# Reshaping a nanobody against uracil-DNA glycosylase

The starting design is a nanobody set against a helix, a strand and nearby loops of uracil-DNA glycosylase from Hyphomicrobiales. Nothing here is measured: structures and effects on binding are all computed.

Target: MTVHTVRAALADFRDANPPGGWADLPFFHDGRADGVAARVDTEIAAGTAITPSPENVFNALTLTPLAQTRVVILGQDPYPTPGDAHGLAFSYVGARRLPASLKVIFTEMAENCACIMPRTGDLSHWARQGVLLLNTALTTQAGRSGAHLRIGWDALTDEVIGALARQERGIVFMLWGARAIARAEQVAAHAGDTGHLVLTSGHPSPLNRKRDFRGNRHFAIANDWLHAGGQAPIDWCLHD

Starting nanobody: EVQLVESGGGLVQAGGSLRLSCVASGIDVGKSVLAWYRQPPGNERDWVATIYRKRIIYADSVKGRFTVSRDNAKNTLYLQMNSLEPEDTATYYCWDSFRAIWGQGTLVTVSS

A model of the two together, with the target as the first chain:
Amino acid sequence: MTVHTVRAALADFRDANPPGGWADLPFFHDGRADGVAARVDTEIAAGTAITPSPENVFNALTLTPLAQTRVVILGQDPYPTPGDAHGLAFSYVGARRLPASLKVIFTEMAENCACIMPRTGDLSHWARQGVLLLNTALTTQAGRSGAHLRIGWDALTDEVIGALARQERGIVFMLWGARAIARAEQVAAHAGDTGHLVLTSGHPSPLNRKRDFRGNRHFAIANDWLHAGGQAPIDWCLHD
Amino acid sequence: EVQLVESGGGLVQAGGSLRLSCVASGIDVGKSVLAWYRQPPGNERDWVATIYRKRIIYADSVKGRFTVSRDNAKNTLYLQMNSLEPEDTATYYCWDSFRAIWGQGTLVTVSS
Repeated sequence: MTVHTVRAALADFRDANPPGGWADLPFFHDGRADGVAARVDTEIAAGTAITPSPENVFNALTLTPLAQTRVVILGQDPYPTPGDAHGLAFSYVGARRLPASLKVIFTEMAENCACIMPRTGDLSHWARQGVLLLNTALTTQAGRSGAHLRIGWDALTDEVIGALARQERGIVFMLWGARAIARAEQVAAHAGDTGHLVLTSGHPSPLNRKRDFRGNRHFAIANDWLHAGGQAPIDWCLHD
Repeated sequence: EVQLVESGGGLVQAGGSLRLSCVASGIDVGKSVLAWYRQPPGNERDWVATIYRKRIIYADSVKGRFTVSRDNAKNTLYLQMNSLEPEDTATYYCWDSFRAIWGQGTLVTVSS
């Protein structure tokens, strides 16, 4: 069945929710999720193209359930070109060249993990291993980066981070760029004297002229931490 | 120059204690993920403990006997080893995950 609205995608997401899953967060029960869905669906009804396609809006939360989450990577909003985004931060399923930020991410990952550089940009392999790839806004308007940053999606991201910070198991938070780094305070506020690893770095965008993403070793450090906690490492390498 | 230098190894009888030091240069021990590893003779390196900020995690084989600490002013990581057993005989290394470097190691021999 083809999903044409965010409201329909939200209903499917709720129906698939496991006990203690993401849809148990207050955002999904107190009308806020419905309000944001209605706001985006008004634009769809008016003929505005939205990215990602509605069936993929909740893909990060579906592929990486709360109980399975071991690593968090935060983005801002989806790629604005139709067909490029599929609901996972930084993940690219478009037909064109890989986005510049993703190439920078892959260069660091390949060096950390001694992998061949990926030729494709689909990060679902990471998500299935417990890497939550979450944007602050789950939607945007086609061609208009940032269009939905202020329609209420950020309350969901706040609740997701809070829920992860309260977990007794060690979560790795990879926070890239000033907006993501600002969320480190939120992790500290919830976790106290923490069982979590909080890694911060400059943003991988080539527009970050400090060039302080490369050399951060976040992929290797995350695996060292997971190993010390008795967990299997993330297989970061993408096999074309 | 980025460097880790271990010291404090030696010969000790079973049941004894020993304190190892790892002095860091060019690395901030207060902000890194640091670990102790050990390599028994003829074997691979085994993980001993990891420290990040206030969280310290130990391998089951050393929990309750070994204690990691650090002195940020001296930029030094410590391993206090108590109730030593002959199977603790190994070369002990410190590891910095952020820079991917090992120290040169310090030998600990525990006699029966």

Numbering is sequential along each chain, not an antibody scheme; here, numbers above 112 always mean target residues.

The binder's V33 and Y52 rest on target L197, while W47, T50 and I57 gather around A228. Y52, R55 and I57 meet target W225. In CDR3, S97 hydrogen-bonds to target D224 and R217, and F98 lies against L199 and I221.

## 1. V33M, R99N, A100G

If the starting design acquires V33M, R99N and A100G, which way does predicted binding move?

Result: Sharply upward. This variant becomes the running best.

The longer M33 trades target L197 for D224 and W225. G100 largely withdraws from R217, and position 99 stays peripheral. Elsewhere, W47 gains H227, F98 shifts from L199 to L197, and Y52 loses a hydrogen bond to the V198 backbone. Better helix coverage may help, but no change is tested alone.

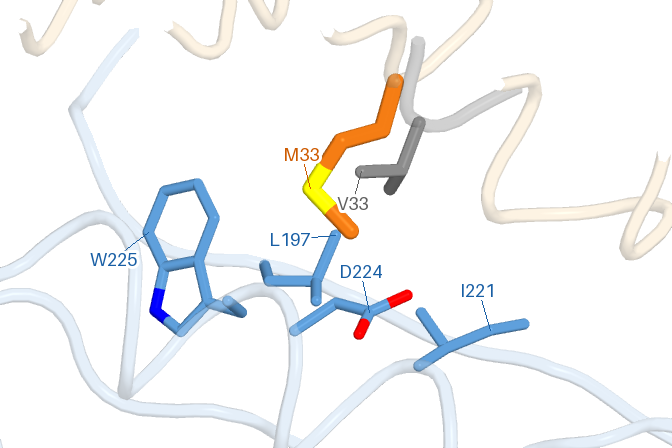
V33M beside target L197, D224 and W225, with the old side chain gray, the new orange and target residues blue. Only one of the repeated predictions is pictured each time, with dashes for its possible hydrogen bonds; only those that persist from model to model count as bonds in the text.

## 2. R53K, R55I

Would R53K with R55I bind any differently from the running best?

Result: Yes, more strongly in the prediction. Both changes carry forward.

I55 gives up arginine's hydrogen bond to the target's G195 backbone and nestles against G195 and W225. Position 53 loses its faint touch on D193. A nonpolar neighbor may suit the tryptophan, though either change could contribute.

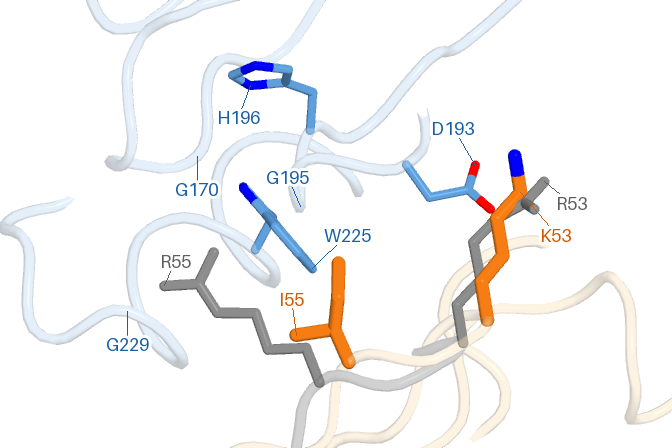
R55I and R53K with target D193, G195 and W225.

## 3. S97D, F98K, G100D

Does the S97D, F98K, G100D variant bind more tightly?

Result: No, it is predicted to bind far less tightly.

No reliable pose emerges. Previously, S97 bonded to acidic target D224 and F98 covered nonpolar L197, L199 and I221. New charges plausibly suit neither setting.

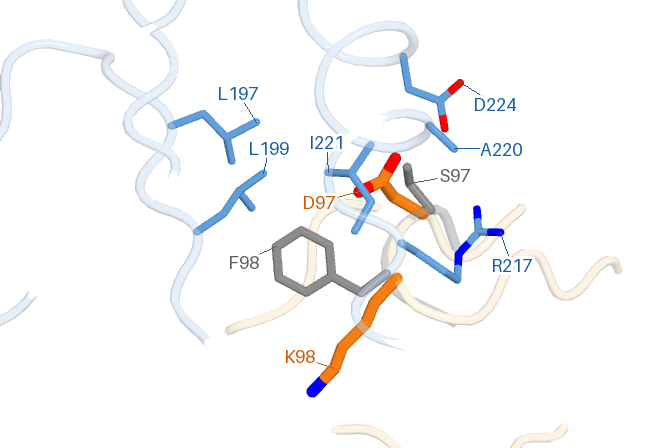
S97D and F98K overlaid on the earlier pose, near target L199, I221 and D224.

## 4. K54H, G100Y

Where does the K54H, G100Y variant land relative to the running best?

Result: Far below it in predicted binding.

The binder cannot be placed with confidence. Losing K54's salt bridge to target D193 may hurt, as may putting a bulky ring where glycine only grazed R217.

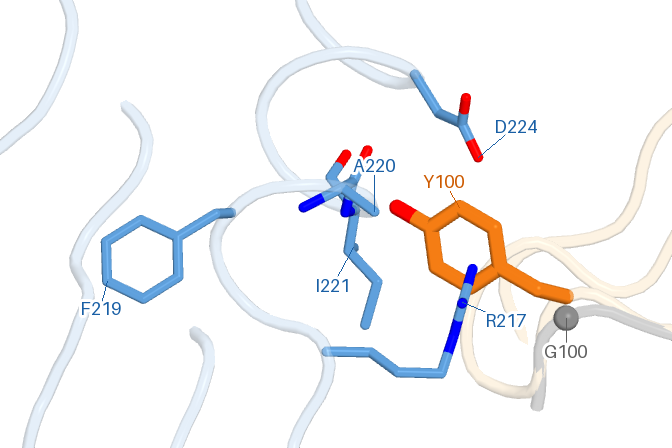
G100Y overlaid on the earlier pose, near target R217, A220 and D224.

## 5. Y52K, I57L, N99P

Are Y52K, I57L and N99P predicted to strengthen or weaken binding?

Result: Predicted to weaken it greatly.

The pose becomes uncertain. Lysine removes the ring that lay on target L197 and W225, leucine reshapes the side chain facing A228, and proline constrains CDR3. Any could contribute.

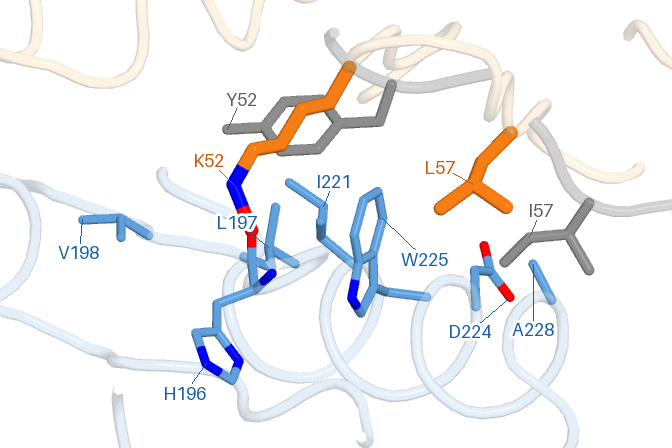
Y52K and I57L with target L197, W225 and A228.

## 6. I57L, F98S, G100S

If the running best acquires I57L, F98S and G100S, which way does binding move?

Result: Steeply downward, by prediction.

There is no dependable pose to inspect. Small, polar serine probably cannot replace F98 across target L197, L199 and I221, although the changes near A228 and R217 may also matter.

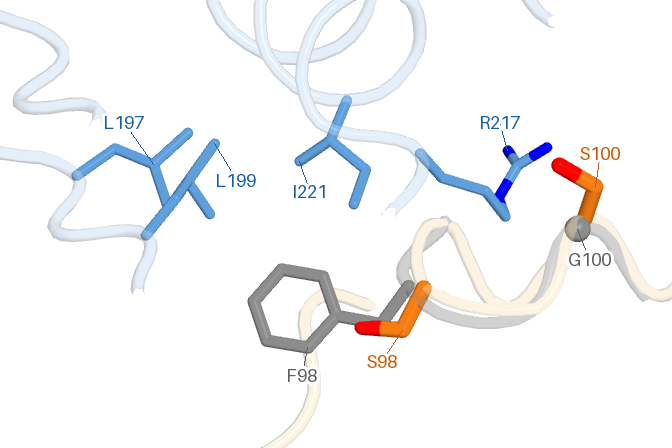
F98S and G100S overlaid on the earlier pose, near target L197, L199, R217 and I221.

## 7. T50R, S97T, F98I

Would T50R, S97T and F98I alter binding?

Result: Yes, modelled binding is much weaker.

No convincing arrangement forms. Arginine may crowd target A228, where T50 fitted, while the branched replacements may disturb CDR3's fit against D224 and I221.

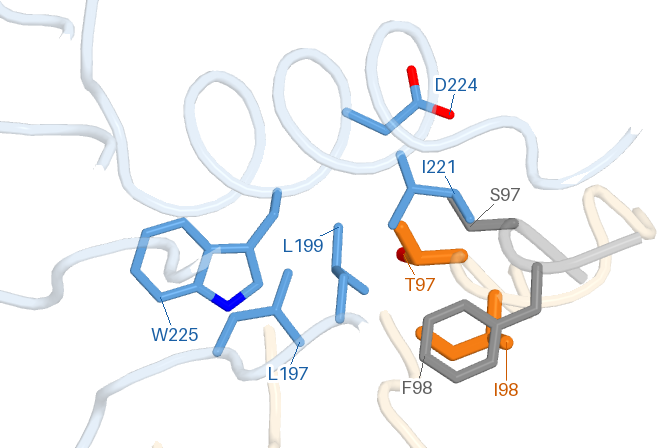
F98I and S97T with target L199, I221 and D224.

## 8. K54Q, F98I

Does the K54Q, F98I variant bind more tightly?

Result: No, computed binding is far weaker.

Its placement is unresolved. Neutral glutamine cannot keep the salt bridge to target D193, and isoleucine, though nonpolar, lacks the broad ring that spanned L197, L199 and I221. Either loss could be responsible.

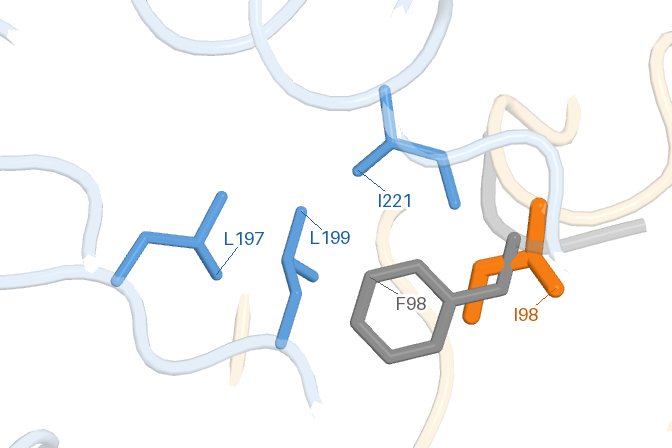
F98I with target L197, L199 and I221.

## 9. S97V

Where does S97V land relative to the running best?

Result: Far below it in predicted binding.

Valine keeps the backbone hydrogen bond to target R217 and touches I221 and D224, but has no hydroxyl to bond with D224. Binder M33 also loses contact with D224. This lone change suggests that the aspartate needs a polar partner, and that nonpolar contact does not compensate.

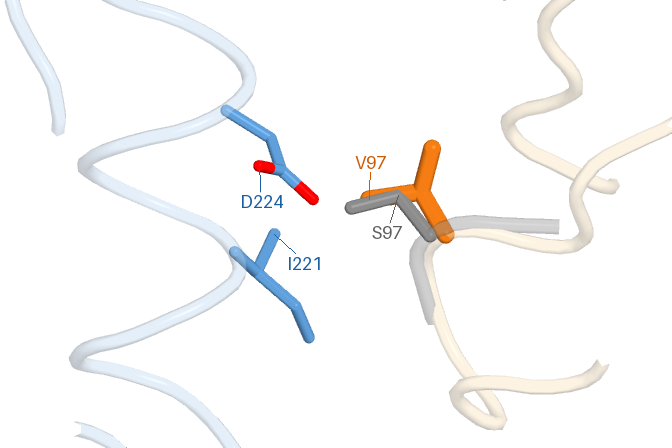
S97V with target I221 and D224.

## 10. F98Y, G100A

Are F98Y and G100A predicted to strengthen or weaken binding?

Result: Predicted to weaken it.

Y98 keeps target L199 and I221 but loses L197 and the backbone hydrogen bond to R217. A100 leans on R217, while S97 sits less snugly against D224. The added hydroxyl may suit the nonpolar patch poorly, or alanine may shift the loop.

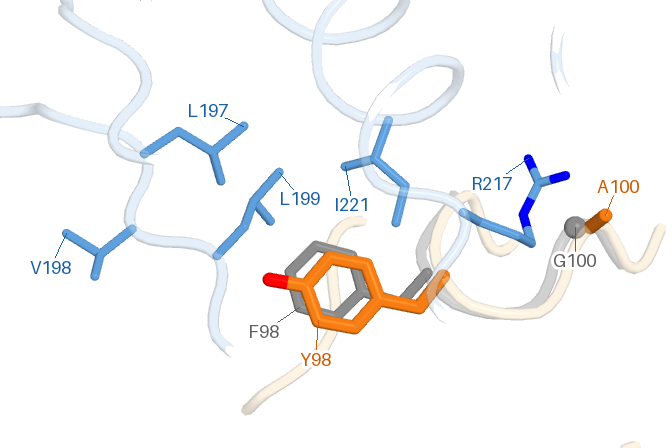
F98Y and G100A with target L197, L199, R217 and I221.

## 11. Y52R

If the running best acquires Y52R, which way does predicted binding move?

Result: Far downward.

This change alone leaves no trustworthy pose. Tyrosine's flat ring lay against target L197 and W225, and flexible, charged arginine is presumably a poor match for those hydrophobic side chains.

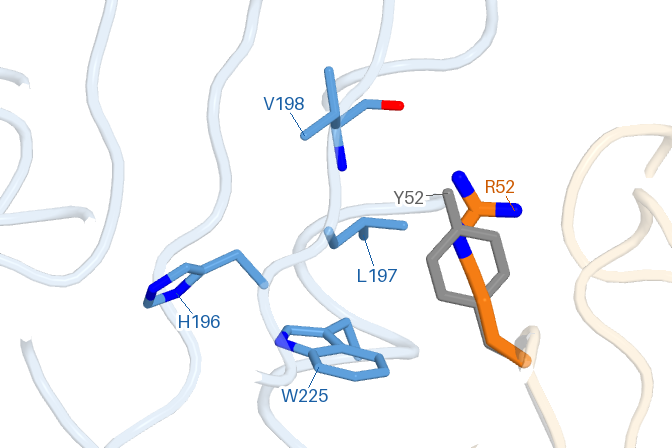
Y52R overlaid on the earlier pose, near target L197 and W225.

## 12. T50E, F98L

Would T50E with F98L bind any differently?

Result: Yes, much more weakly in the prediction.

The pose is again uncertain. Glutamate may bury a charge against target A228, and leucine may underfill F98's place on L197, L199 and I221.

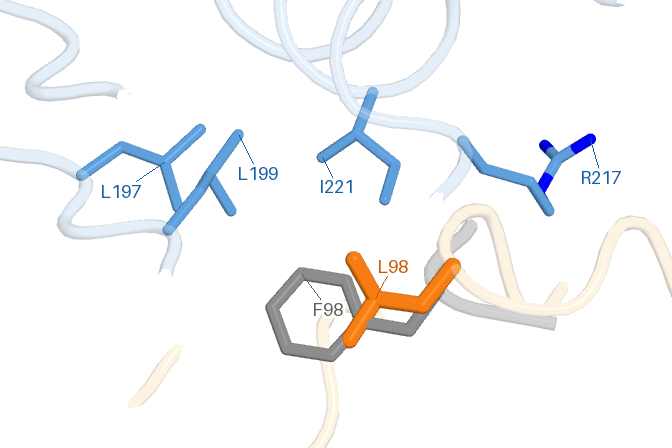
F98L overlaid on the earlier pose, near target L197, L199 and I221.

## 13. M33N, Y52R, S97G

Does the M33N, Y52R, S97G variant bind more tightly?

Result: No, far weaker binding is expected.

No clear placement emerges, as with Y52R alone. Shortening M33, which reached target W225, and removing S97's hydroxyl beside D224 may add to the damage.

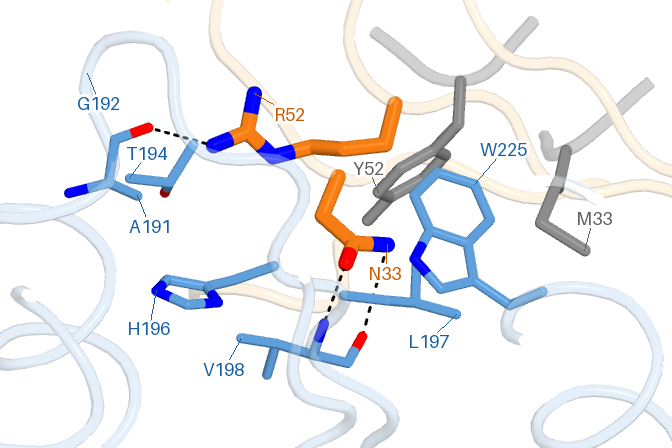
Y52R and M33N with target H196, L197 and W225.

## 14. T50L, S97N, G100L

Where does the T50L, S97N, G100L variant land?

Result: Far below the running best in modelled binding.

The nanobody docks differently. L50 meets target L197 instead of A228, N97 leaves D224 and R217 to hydrogen-bond with V198 and T200, and L100 reaches I181, T200 and S201. These new contacts apparently cannot replace the original ones.

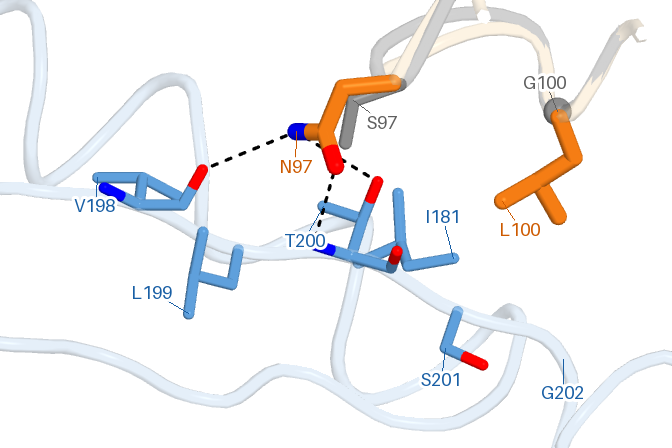
S97N and G100L near target I181, V198 and T200, with the old binder overlaid on the new pose.

## 15. Y52K, F98Y

Are Y52K and F98Y predicted to strengthen or weaken binding?

Result: Predicted to weaken it severely.

Both rings that met target L197 are altered, and no reliable pose remains. Since variant 10 keeps a pose with F98Y, lysine is the likelier cause.

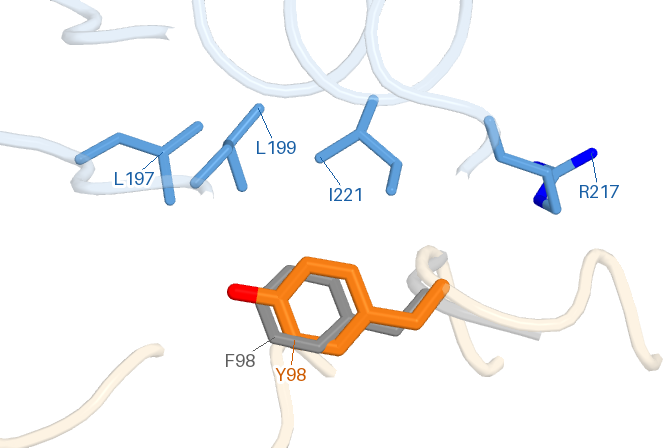
F98Y overlaid on the earlier pose, near target L197, L199 and I221.

## 16. I57F

If the running best, still variant 2, acquires I57F, which way does predicted binding move?

Result: Upward. The change carries forward.

In variant 2, I57 rests only on target A228. Phenylalanine keeps that contact and extends to W225 and G229, so its broader face probably covers the helix more fully.

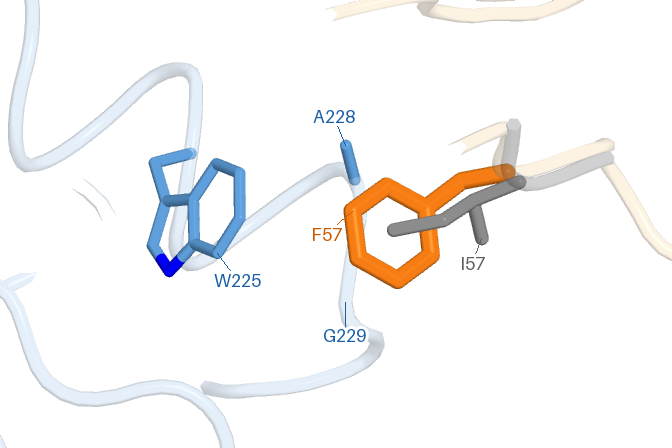
I57F with target W225, A228 and G229.

## 17. K31L, I55K, F57R

Would K31L, I55K and F57R alter binding?

Result: Yes, it is predicted to weaken.

Positions 55 and 57 both lose target W225, and F98 loses L199. R57 gains a hydrogen bond to the A228 backbone, apparently too little to offset this. Position 31 makes no lasting contact either way.

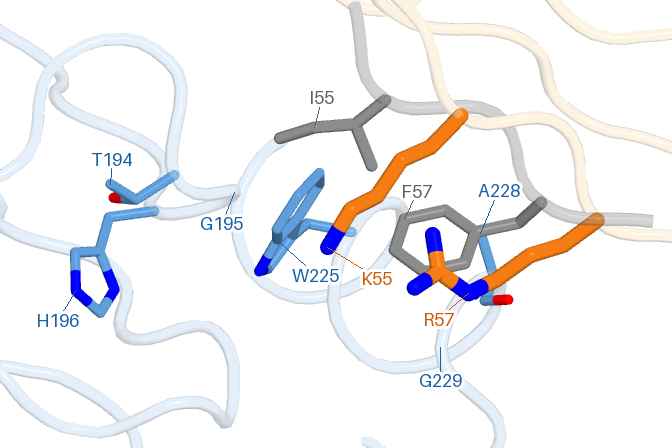
F57R and I55K with target G195, W225, A228 and G229.

## What this target wants

The overall best is variant 16, carrying V33M, R53K, R55I, I57F, R99N and A100G. Its predicted binding is far better than the start's, with a confidently modelled interface.

Final nanobody: EVQLVESGGGLVQAGGSLRLSCVASGIDVGKSMLAWYRQPPGNERDWVATIYKKIIFYADSVKGRFTVSRDNAKNTLYLQMNSLEPEDTATYYCWDSFNGIWGQGTLVTVSS

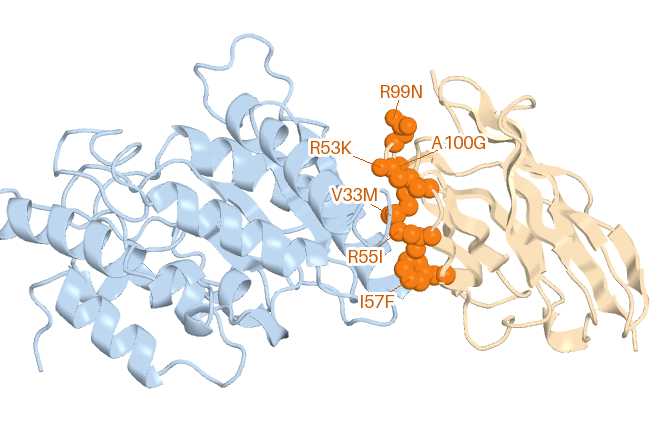
The final complex, with the target pale blue, the binder pale orange and side chains that differ from the start as orange spheres.

The predictions favor hydrophobic cover around target W225, supplied by binder M33, I55 and the aromatic Y52 and F57. They also favor polar partners for target D224: a small hydrogen-bonding serine at 97, joined in the final design by W95. Single changes support the choices at 52, 57 and 97.

On evidence from combined changes only, they favor phenylalanine at 98 against target L197, L199 and I221, compact threonine at 50 beside W47 on target A228, and glycine at 100.

They argue against charged side chains at binder positions 50, 52, 55, 57 and 98, against bulk at 100, and against trading the hydroxyl of S97 for nonpolar contact.